# Substitutions in a minibinder against a CesT family chaperone

The target was a CesT family type III secretion system chaperone from Ottowia thiooxydans. Its site was a largely hydrophobic surface formed by two helical stretches, with nearby strand and loop residues.

Target sequence: MKPAILADHPGFQRLVDSLGCPLVLSTPRSFDLVFEGGLPVTVSLHPNDLEVAIDVWCYDAAPHKAQVRRNIVKSLLMLNHAALTEQAVRIGMDSRGLILLHGSQVLEGLQGTSFLNWLTQLVEQGRRIRTLLNTYEEEPDSQTRAAHPRGALLH

The starting design, a three-helix minibinder of 87 residues: PMIQKFFRAAVDLYDILMDAREWAEEHKNSPLPPLQTPEEIDEMAEWVNKGRDILLQWIFEGKEPDPKEQQYIKNKLLELIEEYGNV

Folding the sequences together gives this model.
């Protein structure tokens, strides 16, 4: 079943149709997918009507203690530096503590197979980000951060 | 020893090394100077950066790290954690 968004944008409709399965649009300009392992993905039409965006919802940091969340943010900053300079993607955390991987492309010329390849690439990147961040659940204490900086003087 | 734990430790270790570098720079001319010079700490940070590069290639490109290189960098990070993480 396809809501009214399809009447407003033939290019986005074509993209939705290329998935080859029935979709329920979550808003007039977006739809959601859930990949294996409970990896939620939102595909949306950018407000400029010229781009499509994919958000892969990688991880929920909200259950962690504040110190662990700060360490998670440090990891995101490291990843985001490379993401911005080399990979044309962004990694962020929303106000709820949900971490997402965001990519966008110009809608014109984006065909079914190229869209599916791009979607698959982002989903796999998101899975690896989740795998990295899951390590904070096994040993949340900072076993590598321990020494007072003055430890170098006390040797 | 999952690749993810190795590279999570690299993020934490980098902060520790940068704190130590700042202290060493501030006190390099003291009567009892820090055991490690800022330049020696920079060499240690290069190993951390190599580990981060491997992590980034895995995350964004799916490139599996060479097991020997991974083990070598892991061993270097463990040496640094022992030196700085216990004091």
């Amino acid at each position: 079943m396809k809501p009214a968004i399809l009447a407003d944008h033939p290019g986005f409709q074509r993209l939705v149709d290329s998935l080859g399965c029935p979709l329920v649009l979550s808003t007039p300009r977006s739809f959601d997918l859930v990949f294996e392992g409970g990896l939620p993905v939102t595909v949306s039409l950018h407000p400029n009507d010229l781009e499509v965006a994919i958000d892969v919802w990688c991880y929920d940091a909200a259950p962690h203690k504040a110190q662990v969340r700060r360490n998670i943010v440090k990891s995101l900053l490291m990843l985001n530096h490379a993401a911005l300079t080399e990979q044309a993607v962004r990694i962020g955390m929303d106000s709820r503590g949900l971490i997402l991987l965001h990519g966008s492309q110009v809608l014109e010329g984006l065909q079914g197979t190229s869209f599916l390849n791009w979607l698959t690439q982002l989903v796999e990147q998101g899975r690896r980000i989740r795998t990295l961040l899951n390590t904070y659940e096994e040993e949340p204490d900072s076993q590598t951060r321990a020494a007072h900086p003055r430890g170098a003087l006390l040797h | 020893p999952m690749i993810q734990k190795f590279f999570r430790a690299a993020v934490d270790l980098y902060d520790i090394l940068m704190d130590a570098r700042e202290w060493a720079e501030e006190h390099k001319n003291s009567p009892l100077p820090p055991l490690q010079t800022p330049e020696e700490i920079d060499e240690m940070a290069e190993w951390v950066n190599k580990g981060r590069d491997i992590l980034l290639q895995w995350i964004f490109e799916g490139k599996e790290p060479d097991p020997k290189e991974q083990q070598y960098i892991k061993n270097k990070l463990l040496e640094l954690i022992e030196e700085y993480g216990n004091v």

All structures and effects on binding described here came from computational prediction, not from laboratory measurement. Each mutant was made from, and compared with, the working design, meaning the best binder up to that point.

## 1. R52Q

Relative to the starting design, R52Q was predicted to bind better. The arginine, on binder helix 2, had rested against target M78, which the glutamine only grazed. The pose shifted: binder F7 gained target S75 and L133, binder W58 gained target L132, and binder K5 left target T135. The benefit may have come from this reseating of the aromatic side chains. R52Q was carried forward.

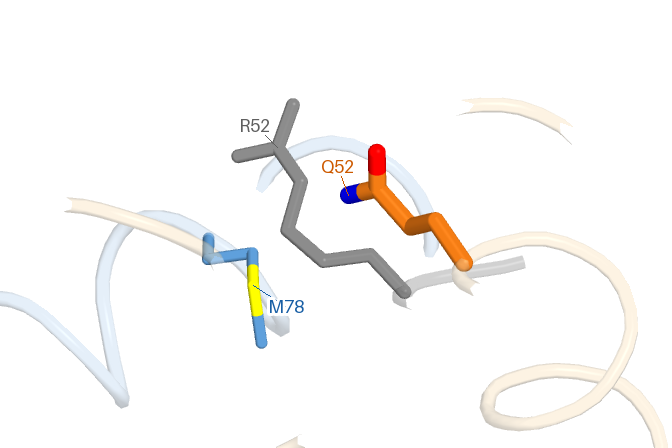
R52Q beside target M78, with the old side chain in gray, the new one in orange and the target residue in blue. Here and below, any dashes link polar atoms that lie close in one sampled model; the text goes by what most predictions agree on, which may be fewer bonds.

## 2. L56Q

L56Q rendered the binder less potent at binding the target in the prediction. Either side chain at this helix 2 position touched target A82, but binder F7 lost target M78 and binder F60 lost its packing against target Q125. A polar amide was plausibly a poorer partner than leucine for the alanine methyl group. Leucine stayed.

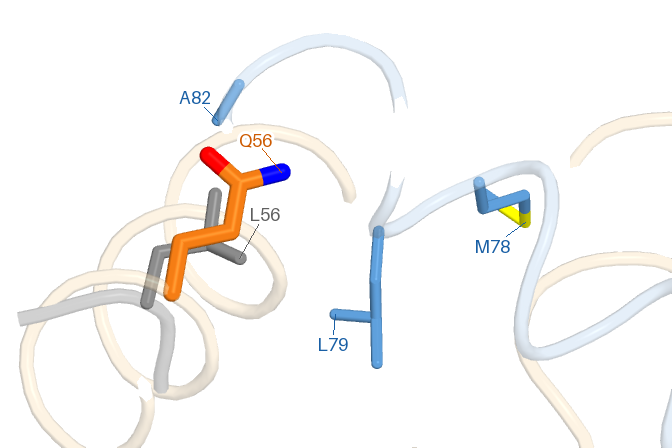
L56Q with target M78, L79 and A82.

## 3. A10T

After A10T, the computed affinity for the target was lower. On binder helix 1, threonine met target M78 just as alanine had, so the contacts alone did not explain the loss. One possibility was the cost of placing a hydroxyl beside a nonpolar methionine. Alanine was kept.

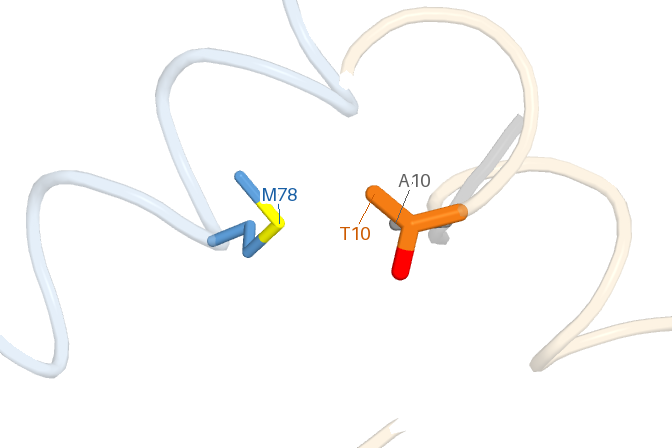
A10T next to target M78.

## 4. E61G

Versus the working design, E61G was predicted to bind far worse, and it was dropped. The glutamate on binder helix 2 had only brushed target Q87 and R128, yet the glycine mutant could not be placed reliably on the target. Glycine makes a backbone flexible, so it may have loosened the helical turn that presented binder W58, I59 and F60.

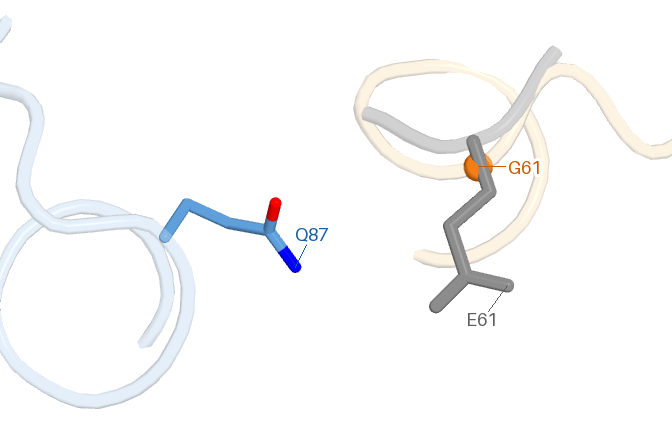
E61G near target Q87.

## 5. E83K

E83K, within binder helix 3, disfavored binding in the model. Neither residue held a steady contact with the target, but the pose moved. Binder Q4 gained target T131, while binder F7, V11 and W58 lost target L133, K74 and L132, respectively. The charge reversal presumably acted indirectly, and it was not retained.

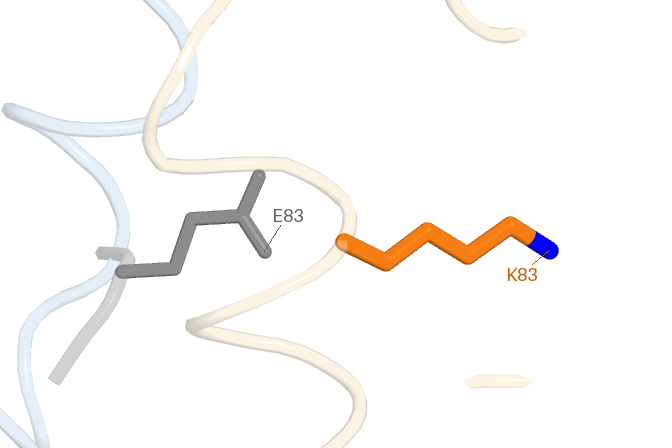
E83K, with the old binder laid onto the new pose and no target residue close enough to draw.

## 6. F7Y

The predicted result for F7Y was a loss of affinity. The phenylalanine, on binder helix 1, had nestled among target S75, M78, L79, L132 and L133. Tyrosine kept no stable contact there, and the pose changed. This mostly nonpolar pocket probably lacked either the room or a hydrogen-bond partner for the added hydroxyl. Phenylalanine remained.

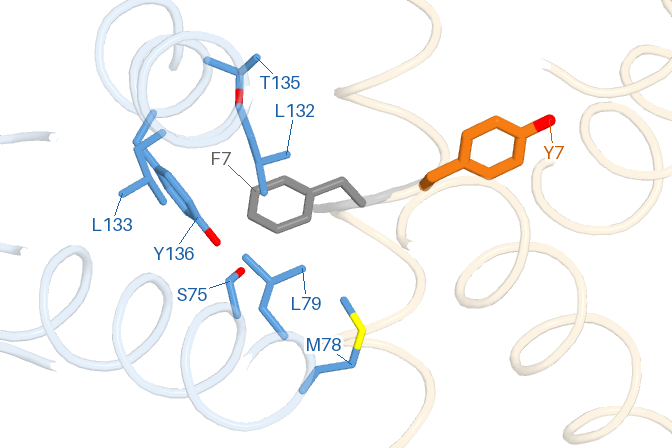
F7Y among target S75, M78, L79, L132, L133, T135 and Y136.

## 7. K74Y

Relative to the working design, binder substitution K74Y was predicted to bind far better. Neither lysine nor tyrosine at this helix 3 position engaged the target steadily, but the binder settled differently. Binder I3 reached target L132, binder Q4 hydrogen-bonded to the backbone of target T131, and binder F7 added target T135. Meanwhile, binder R8 lost its hydrogen bond to the backbone of target T135, and binder V11 left the target's own K74.

Tyrosine may have altered how the binder's helices sat together, although the contacts did not account for so large a gain. This mutant became the working design.

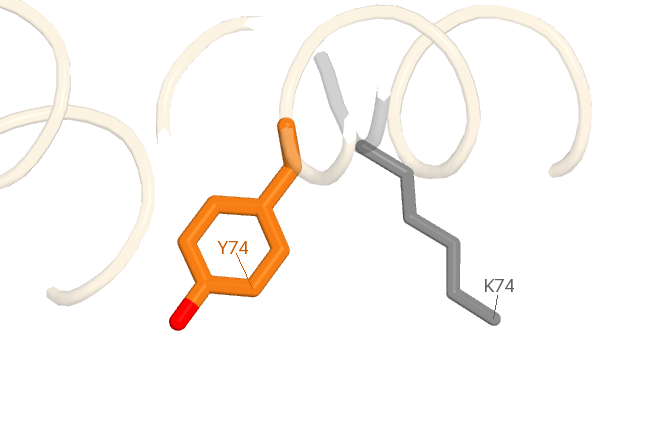
Binder K74Y, with the old binder superimposed on the new pose and no target residue near enough to show.

## 8. A10I

A10I left the binder's predicted affinity about the same. Isoleucine preserved alanine's contact with target M78, but binder V11 lost that methionine, binder Q52 lost a hydrogen bond to its backbone, and binder I59 lost target L79. Any benefit of the larger hydrophobic group may have been offset by these losses. The working design kept alanine.

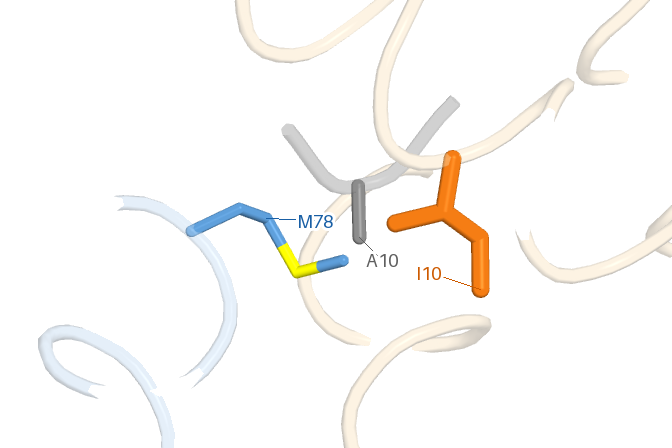
A10I beside target M78.

## 9. D15G

After D15G, the modelled affinity was essentially unchanged. The aspartate on binder helix 1 had formed a salt bridge with target K74, which glycine scarcely reached. Binder V11 and Y14 now lay against that lysine and perhaps compensated; salt bridges open to water also often contribute little. D15G was not adopted.

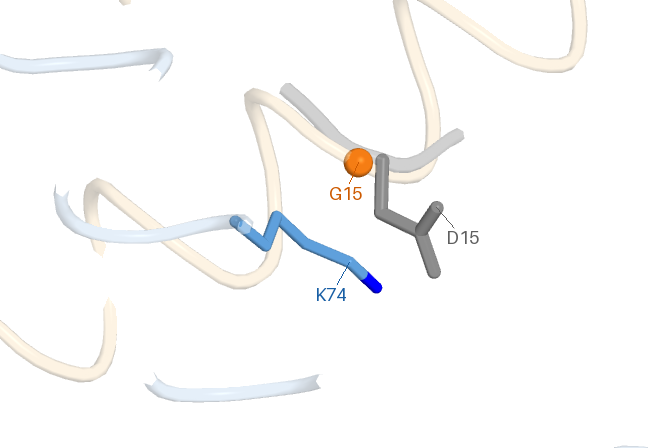
D15G with target K74.

## 10. W58Y

Versus the working design, W58Y was expected to bind about equally well. On binder helix 2, tyrosine retained the backbone hydrogen bond to target R128 and the packing against target R128 and L132, but gave up target T131. Binder V11 gained target K74, while binder F60 lost target L101. A smaller aromatic ring seemed sufficient, though tryptophan stayed.

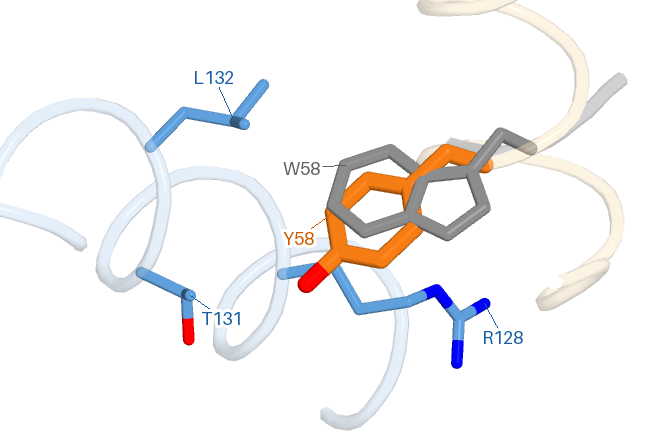
W58Y with target R128, T131 and L132.

## 11. A10V

A10V, within the binding face of helix 1, had a roughly neutral influence on predicted binding and was not kept. Valine touched target M78 as alanine had, while binder V11 lost that residue and binder F60 lost target L101. Because valine closely matches threonine in shape, the earlier A10T penalty more likely reflected polarity than branching.

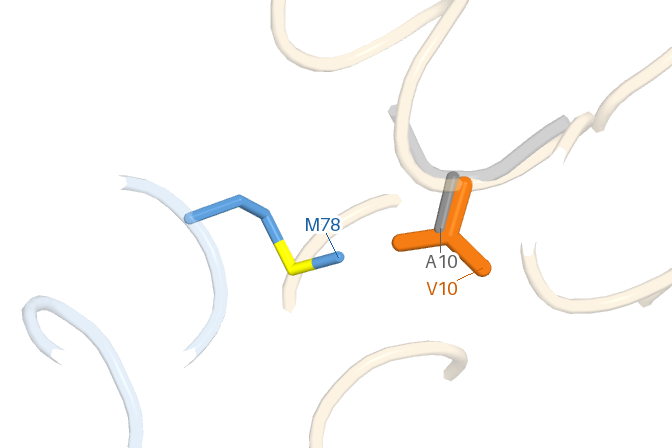
A10V alongside target M78.

## 12. L56R

The computed verdict on L56R was no appreciable change, so leucine remained. Arginine maintained the contact with target A82 in a shifted pose. Binder Q52 gained a hydrogen bond to target H81, binder W58 lost its backbone hydrogen bond to target R128, and binder I59 and F60 lost target L79 and L101, respectively. Arginine's longer aliphatic stem may have replaced leucine better than glutamine could.

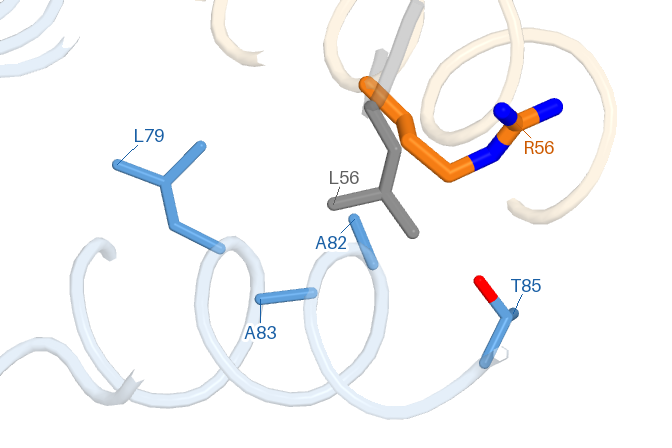
L56R with target L79, A82, A83 and T85.

## 13. R8Y

Relative to the working design, R8Y was predicted to bind worse. The arginine on binder helix 1 had lain against target T135 and Y136, hydrogen-bonding to the threonine. Tyrosine still touched both, but reached target E139 and bonded there instead, while binder F7 lost target T135. The new bond apparently did not repay the weakened hold on that threonine. Arginine was retained.

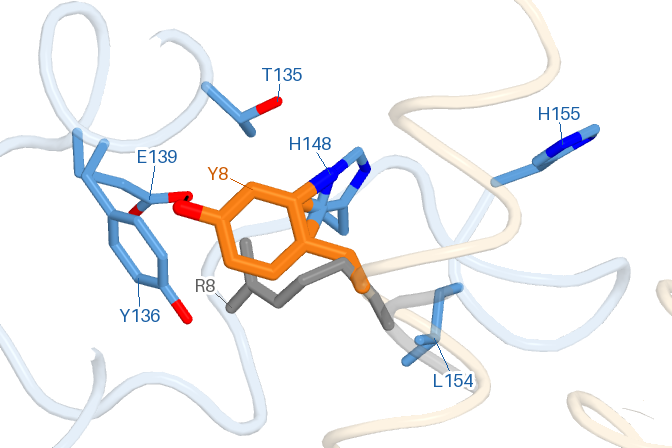
R8Y with nearby target residues, including T135, Y136 and E139.

## 14. F7L

F7L rendered the binder weaker in the prediction and was set aside. Phenylalanine had spanned target S75, M78, L79, L132, L133 and T135, whereas leucine reached only L132. Binder R8 lost target Y136, and binder V11 traded target M78 for target K74. Leucine was hydrophobic but probably too small to fill the pocket.

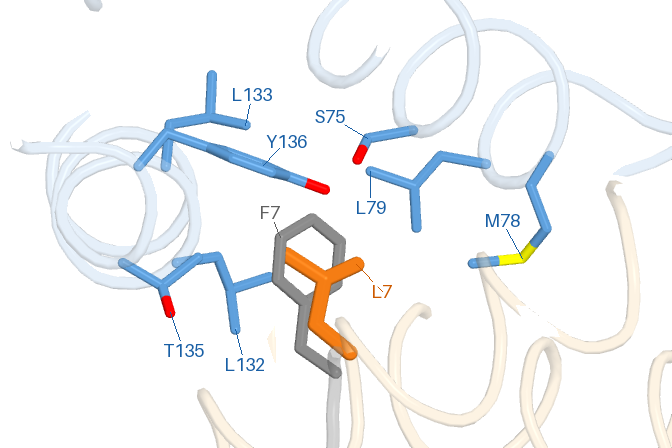
F7L among target S75, M78, L79, L132, L133, T135 and Y136.

## 15. Y14S

After Y14S, the expected affinity was about the same. The tyrosine on binder helix 1 had contacted target L77 and M78, and serine kept only M78, suggesting that the ring added little. The substitution was not carried forward.

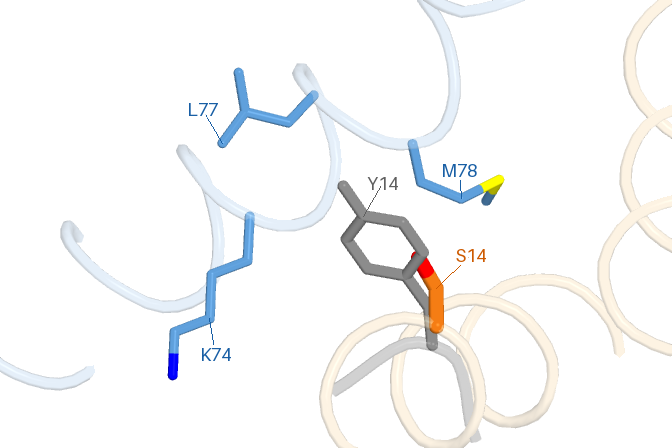
Y14S with target K74, L77 and M78.

## The final design and what the target wants

The best design carried R52Q and K74Y. It had a confidently modelled interface and was predicted to bind far better than the starting design.

Final sequence: PMIQKFFRAAVDLYDILMDAREWAEEHKNSPLPPLQTPEEIDEMAEWVNKGQDILLQWIFEGKEPDPKEQQYIYNKLLELIEEYGNV

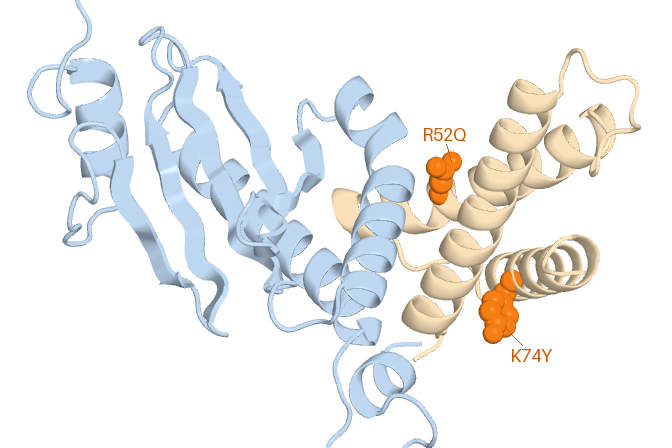
The final complex, with the target in pale blue, the binder in pale orange and the side chains that differ from the start as orange spheres.

The predictions favored a binder that covered target M78, L79 and L132 with well-fitting hydrophobic side chains. On binder helix 1, that meant phenylalanine at position 7 and a nonpolar residue at 10, supported by arginine at 8 bonding to target T135. On helix 2, they favored glutamine over arginine at 52 and accepted leucine or arginine at 56 and tryptophan or tyrosine at 58. Binder I59 and F60, never varied, supplied further packing and backbone hydrogen bonds to target R128 and Q125, respectively. Binder positions 14 and 15 each tolerated a much smaller residue.

The predictions disfavored tyrosine or leucine at binder position 7, tyrosine at 8, threonine at 10, glutamine at 56, lysine at 83 and especially glycine at 61. They also favored keeping binder E61, Y74 and E83, which mattered despite having little or no direct contact with the target.